# Reading an antibody interface with CopZ

Our target is CopZ, a copper chaperone from Streptococcus. The site we are looking at spans two helices and an adjoining loop, and it offers histidines, asparagines and a string of acidic side chains.

Here is the target: MKQTLKLKNLSCQNCVKHVTNHLLDLDGVEEVKIQLEEQLAEVATSVAYDLERYQEVLEDTIYEVEELV

And here is our starting antibody Fv: VH: EVQLVQSGAEVKKPGESLKISCKGSGYVFTNFYIGWVRQMPGKGLEWMGLIDADNGGTEYSPSFQGQVTISADKSITTAYLQWSSLKASDTAMYYCAKTTRTRSRIMSSWGQGTLVTVSS VL: DIVMTQTPLSSPVTLGQPASISCRSSQSLLDSRDDYLVSWLQQRPGQPPRLLIYEAEYRVKGVPDRFSGSGAGTDFTLKISRVEAEDVGVYYCMQNFQLPFTFGGGTKVEIK

Modelled complex:
Amino acid sequence: MKQTLKLKNLSCQNCVKHVTNHLLDLDGVEEVKIQLEEQLAEVATSVAYDLERYQEVLEDTIYEVEELV
Amino acid sequence: EVQLVQSGAEVKKPGESLKISCKGSGYVFTNFYIGWVRQMPGKGLEWMGLIDADNGGTEYSPSFQGQVTISADKSITTAYLQWSSLKASDTAMYYCAKTTRTRSRIMSSWGQGTLVTVSS
Amino acid sequence: DIVMTQTPLSSPVTLGQPASISCRSSQSLLDSRDDYLVSWLQQRPGQPPRLLIYEAEYRVKGVPDRFSGSGAGTDFTLKISRVEAEDVGVYYCMQNFQLPFTFGGGTKVEIK
């Protein structure tokens, strides 16, 4: 299944790698595609996560998850 | 706000038992590990182990395996560190820390510490 | 166990001047996703440790930008670009690469 996240504070390709690696650490997440200009992450996952769980995986970063689209 | 509140300072004698606590709030307790760190007086930091706050699974540093027990009660969002028989060498500050489930095991938020003094 | 060797043991600095702290690991800390699993902690006098930097280079939200981390392989550095009075304390590197996690011996930063 796919979940789409609206992100905040992504500014460069290193940011894309950083967010991607954190999201991939969630169990069941198989692929992450980041649209940097749109500030969107498309998450291919076998486990659906709520907004709070996505926020927690990025909580120590400067990046924020604003909503599940 | 994430908070880890540890139980108060303890003064004990060698051979006594002790269980100290670490209560987490402001986050979903079962989404993280709780790690424990020892700091002997005037010394550096030593990682003791961690517990999965959801399933109770533990990992210990070999230096602490069999010396302490780490446990948790997720119904009251609390982790514990306990000794069955204290030694004078257990005199130290003990910290708990919220540890992420990510590969990097980030120790992101720390408790205030519990001073344990063991003297005869 | 992975040994983390931290230098210097003490770093007296003039207020407003830079400080640089080195940490060397006994083996590479590069994980399968090309992250170096090293943290930097600050412990102010009488306080618990505070996470400053994770994965070698990323500053925790809310940490001042005068703190920066860098490094690769086995060699890692924490820099404070302009030391302030509140930066006094002991700094630790920590490897988060494999169990048991281990710390460097600490570097005391003080104002001279």
């Amino acid at each position: 299944m796919k979940q789409t996240l609206k992100l905040k504070n992504l500014s460069c390709q290193n940011c894309v790698k950083h967010v991607t690696n954190h999201l991939l650490d969630l169990d069941g997440v198989e692929e992450v595609k980041i649209q940097l200009e749109e500030q969107l992450a498309e998450v291919a996952t076998s486990v659906a996560y709520d907004l709070e769980r996505y926020q927690e995986v990025l909580e120590d970063t400067i990046y924020e998850v604003e909503e599940l689209v | 706000e994430v908070q880890l509140v540890q139980s108060g300072a303890e003064v004990k004698k060698p051979g006594e038992s002790l269980k100290i606590s670490c209560k987490g709030s402001g986050y979903v307790f079962t989404n993280f590990y709780i790690g424990w760190v020892r700091q002997m007086p005037g010394k550096g930091l030593e990682w003791m182990g961690l517990i999965d706050a959801d399933n109770g699974g533990t990992e210990y540093s070999p230096s602490f395996q069999g010396q302490v027990t780490i446990s948790a009660d997720k119904s009251i969002t609390t982790a514990y560190l306990q000794w069955s028989s204290l030694k004078a060498s257990d005199t130290a500050m003990y910290y708990c820390a919220k540890t992420t489930r990510t590969r990097s095991r980030i120790m992101s938020s720390w408790g205030q510490g519990t001073l344990v003094t063991v003297s005869s | 166990d992975i040994v983390m060797t931290q230098t210097p043991l003490s770093s007296p600095v003039t207020l407003g001047q830079p400080a640089s702290i080195s940490c060397r690991s006994s083996q590479s800390l590069l994980d399968s996703r090309d992250d170096y699993l090293v943290s930097w902690l600050q412990q102010r006098p009488g306080q618990p440790p505070r996470l400053l930097i994770y994965e070698a280079e990323y500053r925790v939200k809310g940490v001042p930008d005068r703190f920066s981390g860098s490094g690769a392989g086995t060699d890692f550095t924490l820099k404070i670009s302009r030391v302030e009075a509140e930066d006094v304390g002991v700094y630790y590197c920590m490897q988060n690469f494999q169990l048991p996690f281990t710390f460097g011996g600490g570097t005391k930063v003080e104002i001279k």

H: and L: mark the binder's heavy and light chains, unprefixed residues are the target's, and numbering is sequential along each chain. Every structure is computed, and every effect comes from comparing predicted interfaces rather than from measurement. Each design is built on, and compared with, the best so far, which we call the incumbent.

## Design 1

We begin with H:N31H/H:T102S, which comes out far ahead in the prediction and becomes the incumbent. In CDR-H1, histidine packs against and hydrogen-bonds to Arg53 and Glu56, just as asparagine does. In CDR-H3, serine still rests on Asp25. H:Arg101 no longer sits near Arg53, which may ease repulsion, but other contacts are lost and the large gain is hard to explain.

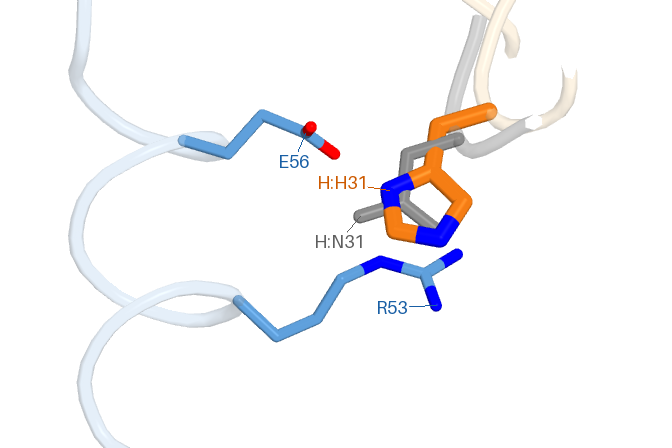
H:N31H beside Arg53 and Glu56, with the old side chain gray, the new one orange and target residues blue. These views use one predicted model apiece and draw its polar contacts as dashes; the description keeps to bonds found in a majority of the models.

## Design 2

With H:K98H/L:Y58H, computed binding goes down sharply, so the incumbent stays. H:Lys98 forms a salt bridge with Glu59, whereas the shorter, mostly neutral histidine finds no lasting partner. In CDR-L2, either ring lies against His18. The lost bridge is our likelier suspect.

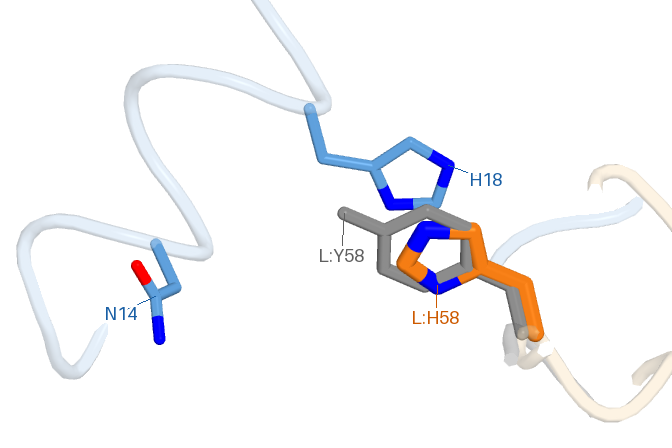
L:Y58H with Asn14 and His18.

## Design 3

H:R103Y/L:Y54I is predicted to boost binding, and we carry both forward. H:Tyr103 trades arginine's salt bridge with Asp25 for broad packing across Asn21, His22 and Asp25, and its backbone bonds to Asp25. In the framework, L:Ile54 still touches His18 but cannot hydrogen-bond to it. Meanwhile, L:Glu55 gains bonds to His18 and His22, and L:Tyr58 to the Asn14 backbone.

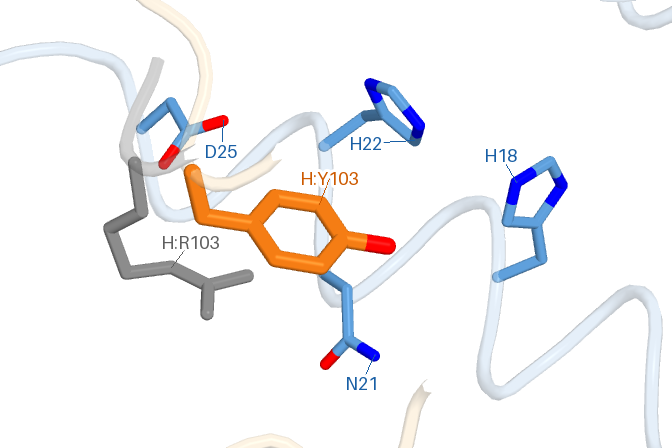
H:R103Y with His18, Asn21, His22 and Asp25.

## Design 4

H:V28L/H:S108T is expected to hurt badly, and we set it aside. In the incumbent, H:Val28 only grazes Glu56, and H:Ser108 brushes Glu59 and Asp60. Both replacements add bulk, but this antibody cannot be placed reliably, so we have no contacts to explain the drop.

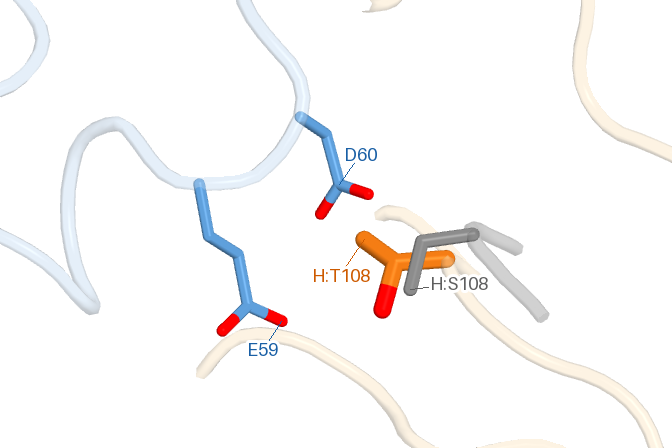
H:S108T with Glu59 and Asp60.

## Design 5

Next, H:F32E/H:S102L comes out far behind in the prediction. H:Phe32 leans on Glu56, and a glutamate there puts negative charge beside both Glu56 and Glu59. That repulsion plausibly outweighs the packing of H:Leu102 against Asp25 and Val57, although the leucine may have its own cost.

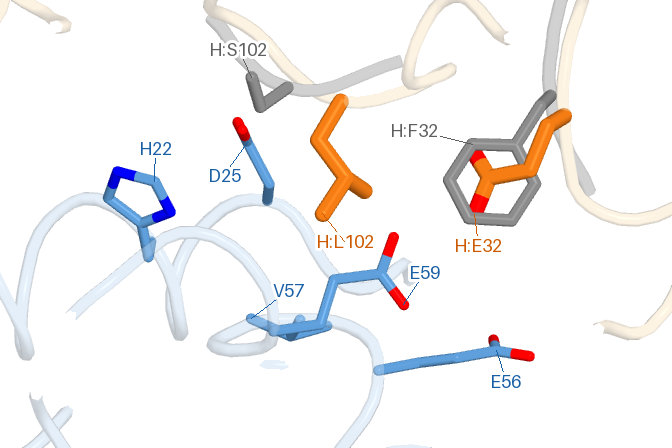
H:F32E/H:S102L with Asp25, Glu56, Val57 and Glu59.

## Design 6

H:S104R/L:Y58N is predicted to diminish binding. Where serine hardly reaches the target, H:Arg104 forms a salt bridge with Asp25 and bonds to the Asn21 backbone. But notice its neighbor: H:Tyr103 loses its packing on Asn21 and His22 and its bond to Asp25, suggesting competition for one patch. L:Asn58 also exchanges tyrosine's bond to Asn14 for one to His18.

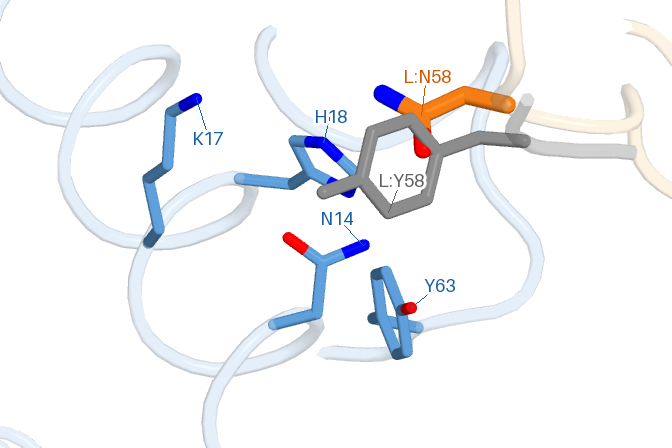
L:Y58N with Asn14, Lys17, His18 and Tyr63.

## Design 7

Computed binding goes down steeply with L:R33H/L:K61Q. In CDR-L1, histidine stays against Asn21 but lacks arginine's salt bridge with Asp25. In CDR-L2, L:Gln61 packs against Ile62 instead of Thr61, and the backbone-to-backbone bond with Asp60 disappears. Either loss could matter.

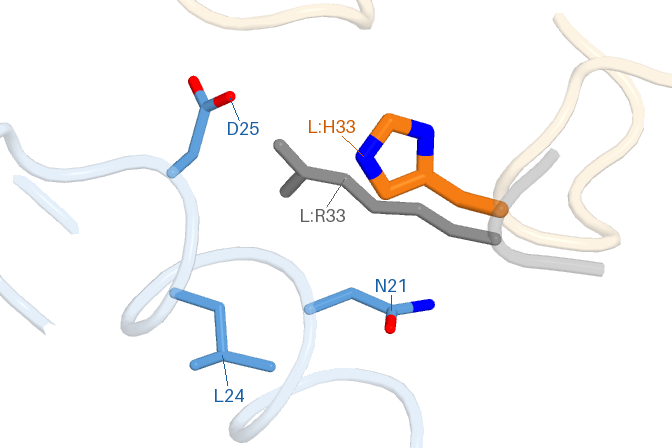
L:R33H with Asn21, Leu24 and Asp25.

## Design 8

H:Y103E/L:E55R is expected to hurt severely. No trustworthy arrangement emerges, so we can reason only from the incumbent. An acid replaces the ring lying beside Asp25, and a positive side chain replaces the carboxylate bonded to His18 and His22. Both look like chemical mismatches.

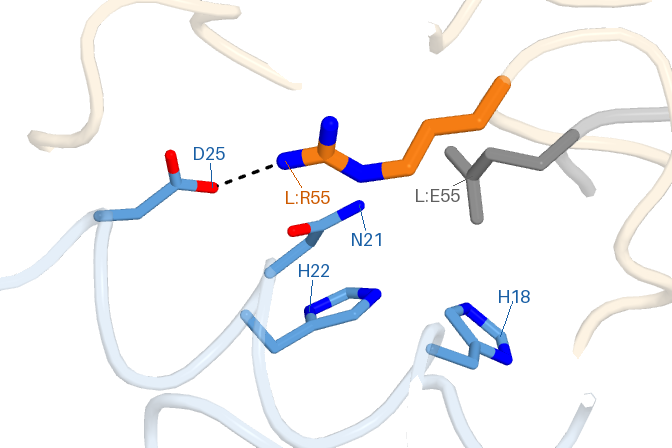
L:E55R with His18, Asn21, His22 and Asp25.

## Design 9

H:R101K/L:D35T is expected to help, and it becomes the incumbent. H:Lys101 just brushes Asp25, where arginine has no stable contact. L:Thr35 gives up aspartate's salt bridge with Lys17 and its bond to Asn21, and L:Arg33 loses some contact with Asn21 too. H:Tyr103 does gain a hydrogen bond to His22, but the contacts do not really account for the improvement.

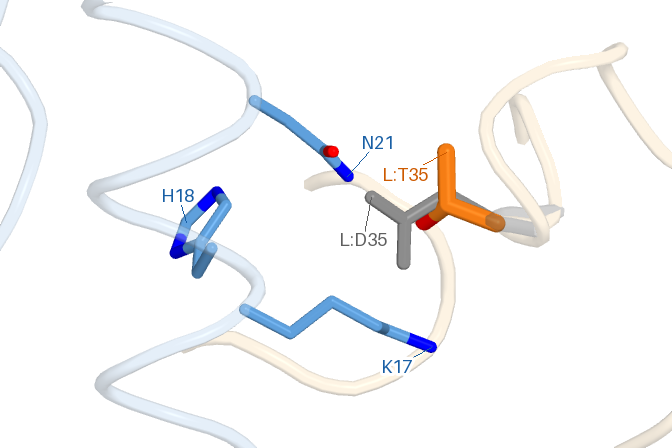
L:D35T with Lys17, His18 and Asn21.

## Design 10

Now H:F32Y/H:S102M comes out behind in the prediction. H:Tyr32 leaves Glu56 to pack against and hydrogen-bond to Glu59, while methionine spreads over His22, Asp25 and Val57. Those additions may not repay the bonds lost between H:Tyr103 and His22 and between L:Lys61 and Asp60.

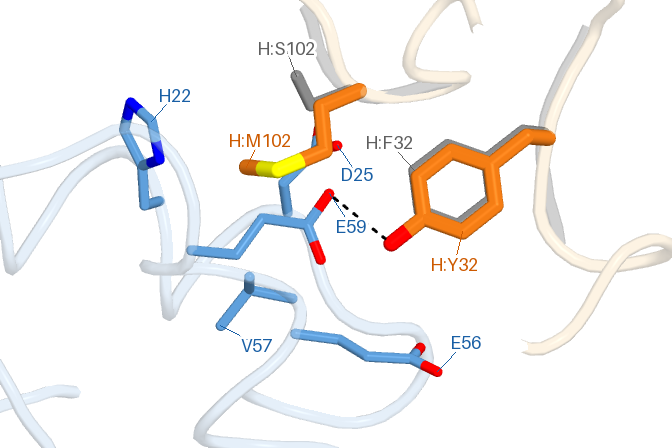
H:F32Y/H:S102M with His22, Asp25, Glu56, Val57 and Glu59.

## Design 11

With L:V60K/L:K61S, computed binding is about level, and we keep the incumbent. Valine only skims Asp60 and Ile62, whereas L:Lys60 makes a salt bridge with Asp60. L:Ser61 keeps the backbone bond to Asp60 and adds a bond to the Glu59 backbone, but no longer rests on Thr61. Gains and losses may simply cancel.

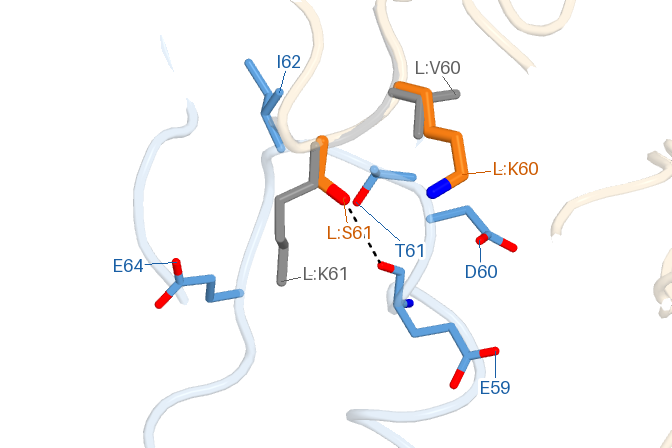
L:V60K/L:K61S with Glu59, Asp60, Thr61 and Ile62.

## Design 12

H:H31W/H:S104N is predicted to diminish binding greatly. Tryptophan extends the packing on Arg53 and Glu56 to Glu52, yet lacks histidine's hydrogen bond to Glu56. H:Asn104, like serine, scarcely meets His22. The bonds from H:Tyr103 to His22 and L:Lys61 to Asp60 also vanish, so perhaps the larger ring shifts the whole fit.

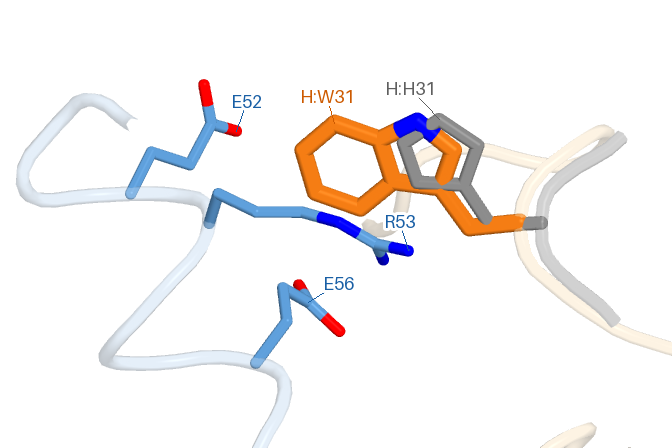
H:H31W with Glu52, Arg53 and Glu56.

## Design 13

In the prediction, H:Y103R/L:K61S comes out far behind. Arginine recovers its salt bridge with Asp25 at the price of tyrosine's packing and hydrogen bonds. This time L:Ser61 loses the Asp60 backbone bond, and the bridge between L:Asp34 and Lys17 breaks as well. Together with design 3, this suggests the patch prefers a ring to a charge.

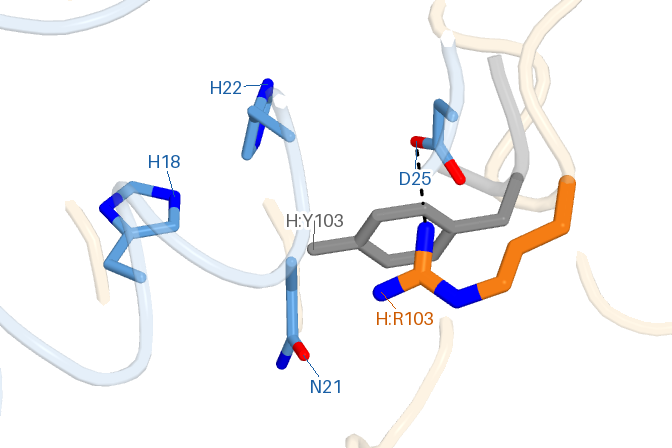
H:Y103R with His18, Asn21, His22 and Asp25.

## Design 14

For H:S102Y/L:D34W, computed binding goes down a long way. H:Tyr102 settles against Asp25 and Val57, while neighboring H:Tyr103 loses its hold on His22 and its bond to Asp25, possibly through crowding. L:Trp34 keeps a backbone bond to Lys17 but, being uncharged, forfeits the salt bridge.

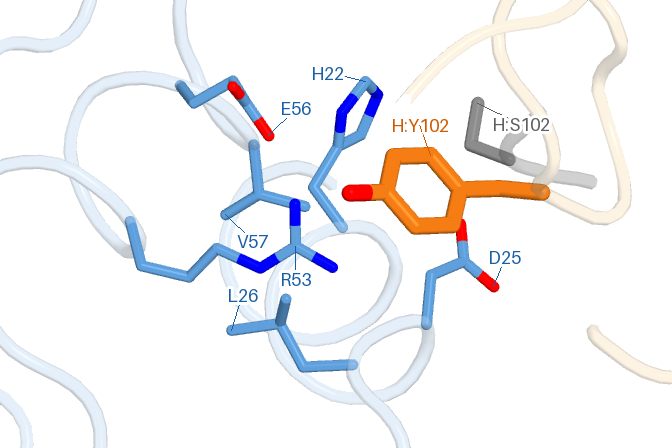
H:S102Y with His22, Asp25 and Val57.

## Design 15

L:E55D/L:Y58F is expected to hurt. The shorter acid still bonds to His18 and His22, and phenylalanine still lies against Asn14 and His18. What goes missing is the tyrosine hydroxyl's bond to the Asn14 backbone. That is a plausible cause, although we cannot clear the aspartate.

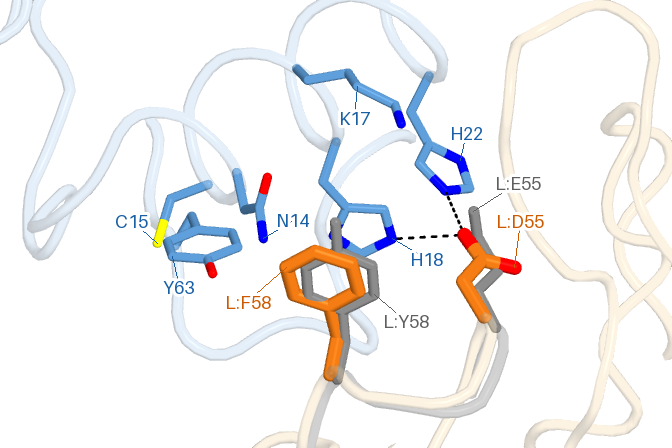
L:E55D/L:Y58F with Asn14, His18 and His22.

## Design 16

H:V28N/L:K61S is predicted to diminish binding. H:Asn28 turns a glancing touch on Glu56 into a hydrogen bond. L:Ser61 retains the Asp60 backbone bond but loses the packing on Thr61. Design 11 tolerates that same loss, perhaps because its added lysine compensates.

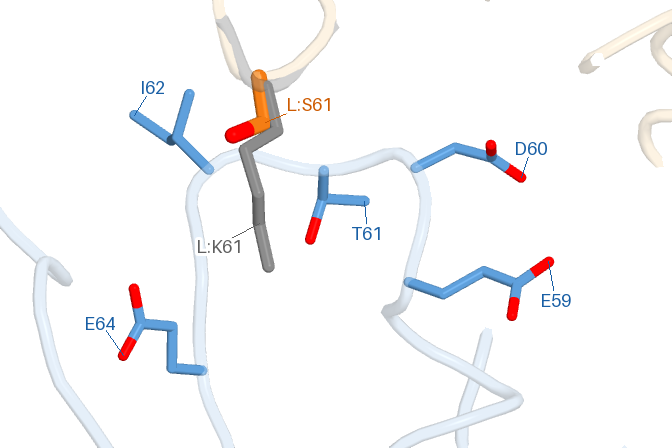
L:K61S with Glu59, Asp60, Thr61 and Ile62.

## Design 17

L:R33H/L:Y58K comes out far behind in the prediction. The modelled placement is too uncertain for us to read new contacts. We know only what is removed: the arginine that pairs with Asp25, and the tyrosine that covers Asn14 and His18.

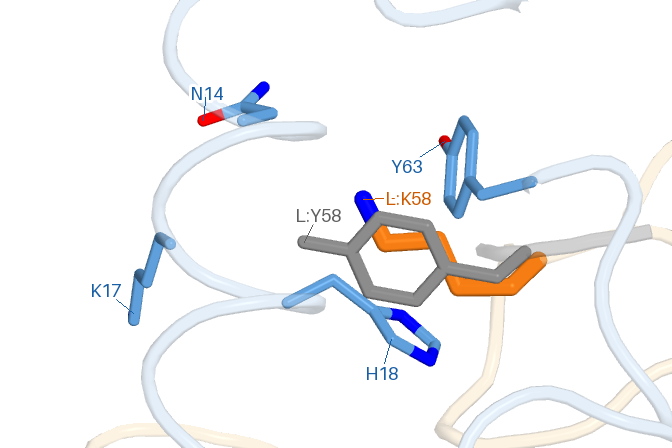
L:Y58K with Asn14, Lys17, His18 and Tyr63.

## What CopZ asks of a binder

Our best overall is design 9, far ahead of the start in predicted binding and with a confidently modelled interface. It carries H:N31H/H:R101K/H:T102S/H:R103Y/L:D35T/L:Y54I.

Here is its sequence: VH: EVQLVQSGAEVKKPGESLKISCKGSGYVFTHFYIGWVRQMPGKGLEWMGLIDADNGGTEYSPSFQGQVTISADKSITTAYLQWSSLKASDTAMYYCAKTTKSYSRIMSSWGQGTLVTVSS VL: DIVMTQTPLSSPVTLGQPASISCRSSQSLLDSRDTYLVSWLQQRPGQPPRLLIIEAEYRVKGVPDRFSGSGAGTDFTLKISRVEAEDVGVYYCMQNFQLPFTFGGGTKVEIK

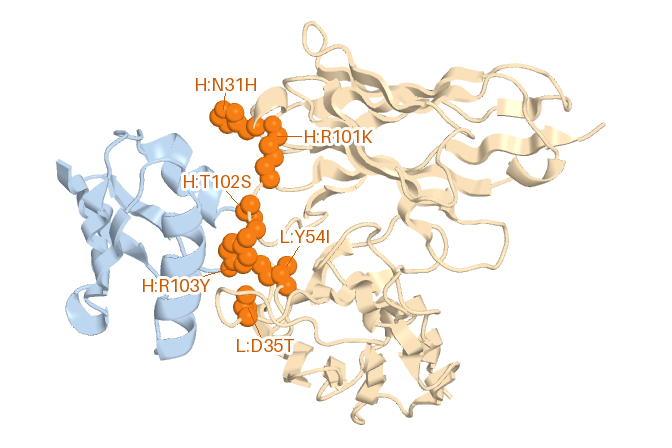
The whole final complex, with the target pale blue, the binder pale orange and side chains that differ from the start as orange spheres.

So what do we take away? Replacements always come in pairs here, so each single-position preference is an inference. On the heavy chain, the predictions favor a tyrosine at H:103 across Asn21, His22 and Asp25, with a small serine beside it at H:102. They also favor histidine at H:31 and phenylalanine at H:32 against Glu56, and lysine at H:98 for Glu59.

On the light chain, they favor arginine at L:33 for Asp25, an acid at L:34 for Lys17, and glutamate at L:55 for the histidines. Isoleucine at L:54 and tyrosine at L:58 cover His18, with the hydroxyl reaching Asn14, while L:Lys61 rests on Thr61 and pairs its backbone with Asp60.

The predictions argue against acids at H:32 or H:103, bulk at H:102 and tryptophan at H:31. Above all, they disfavor adding a new contact at the expense of the packing and hydrogen bonds around H:Tyr103.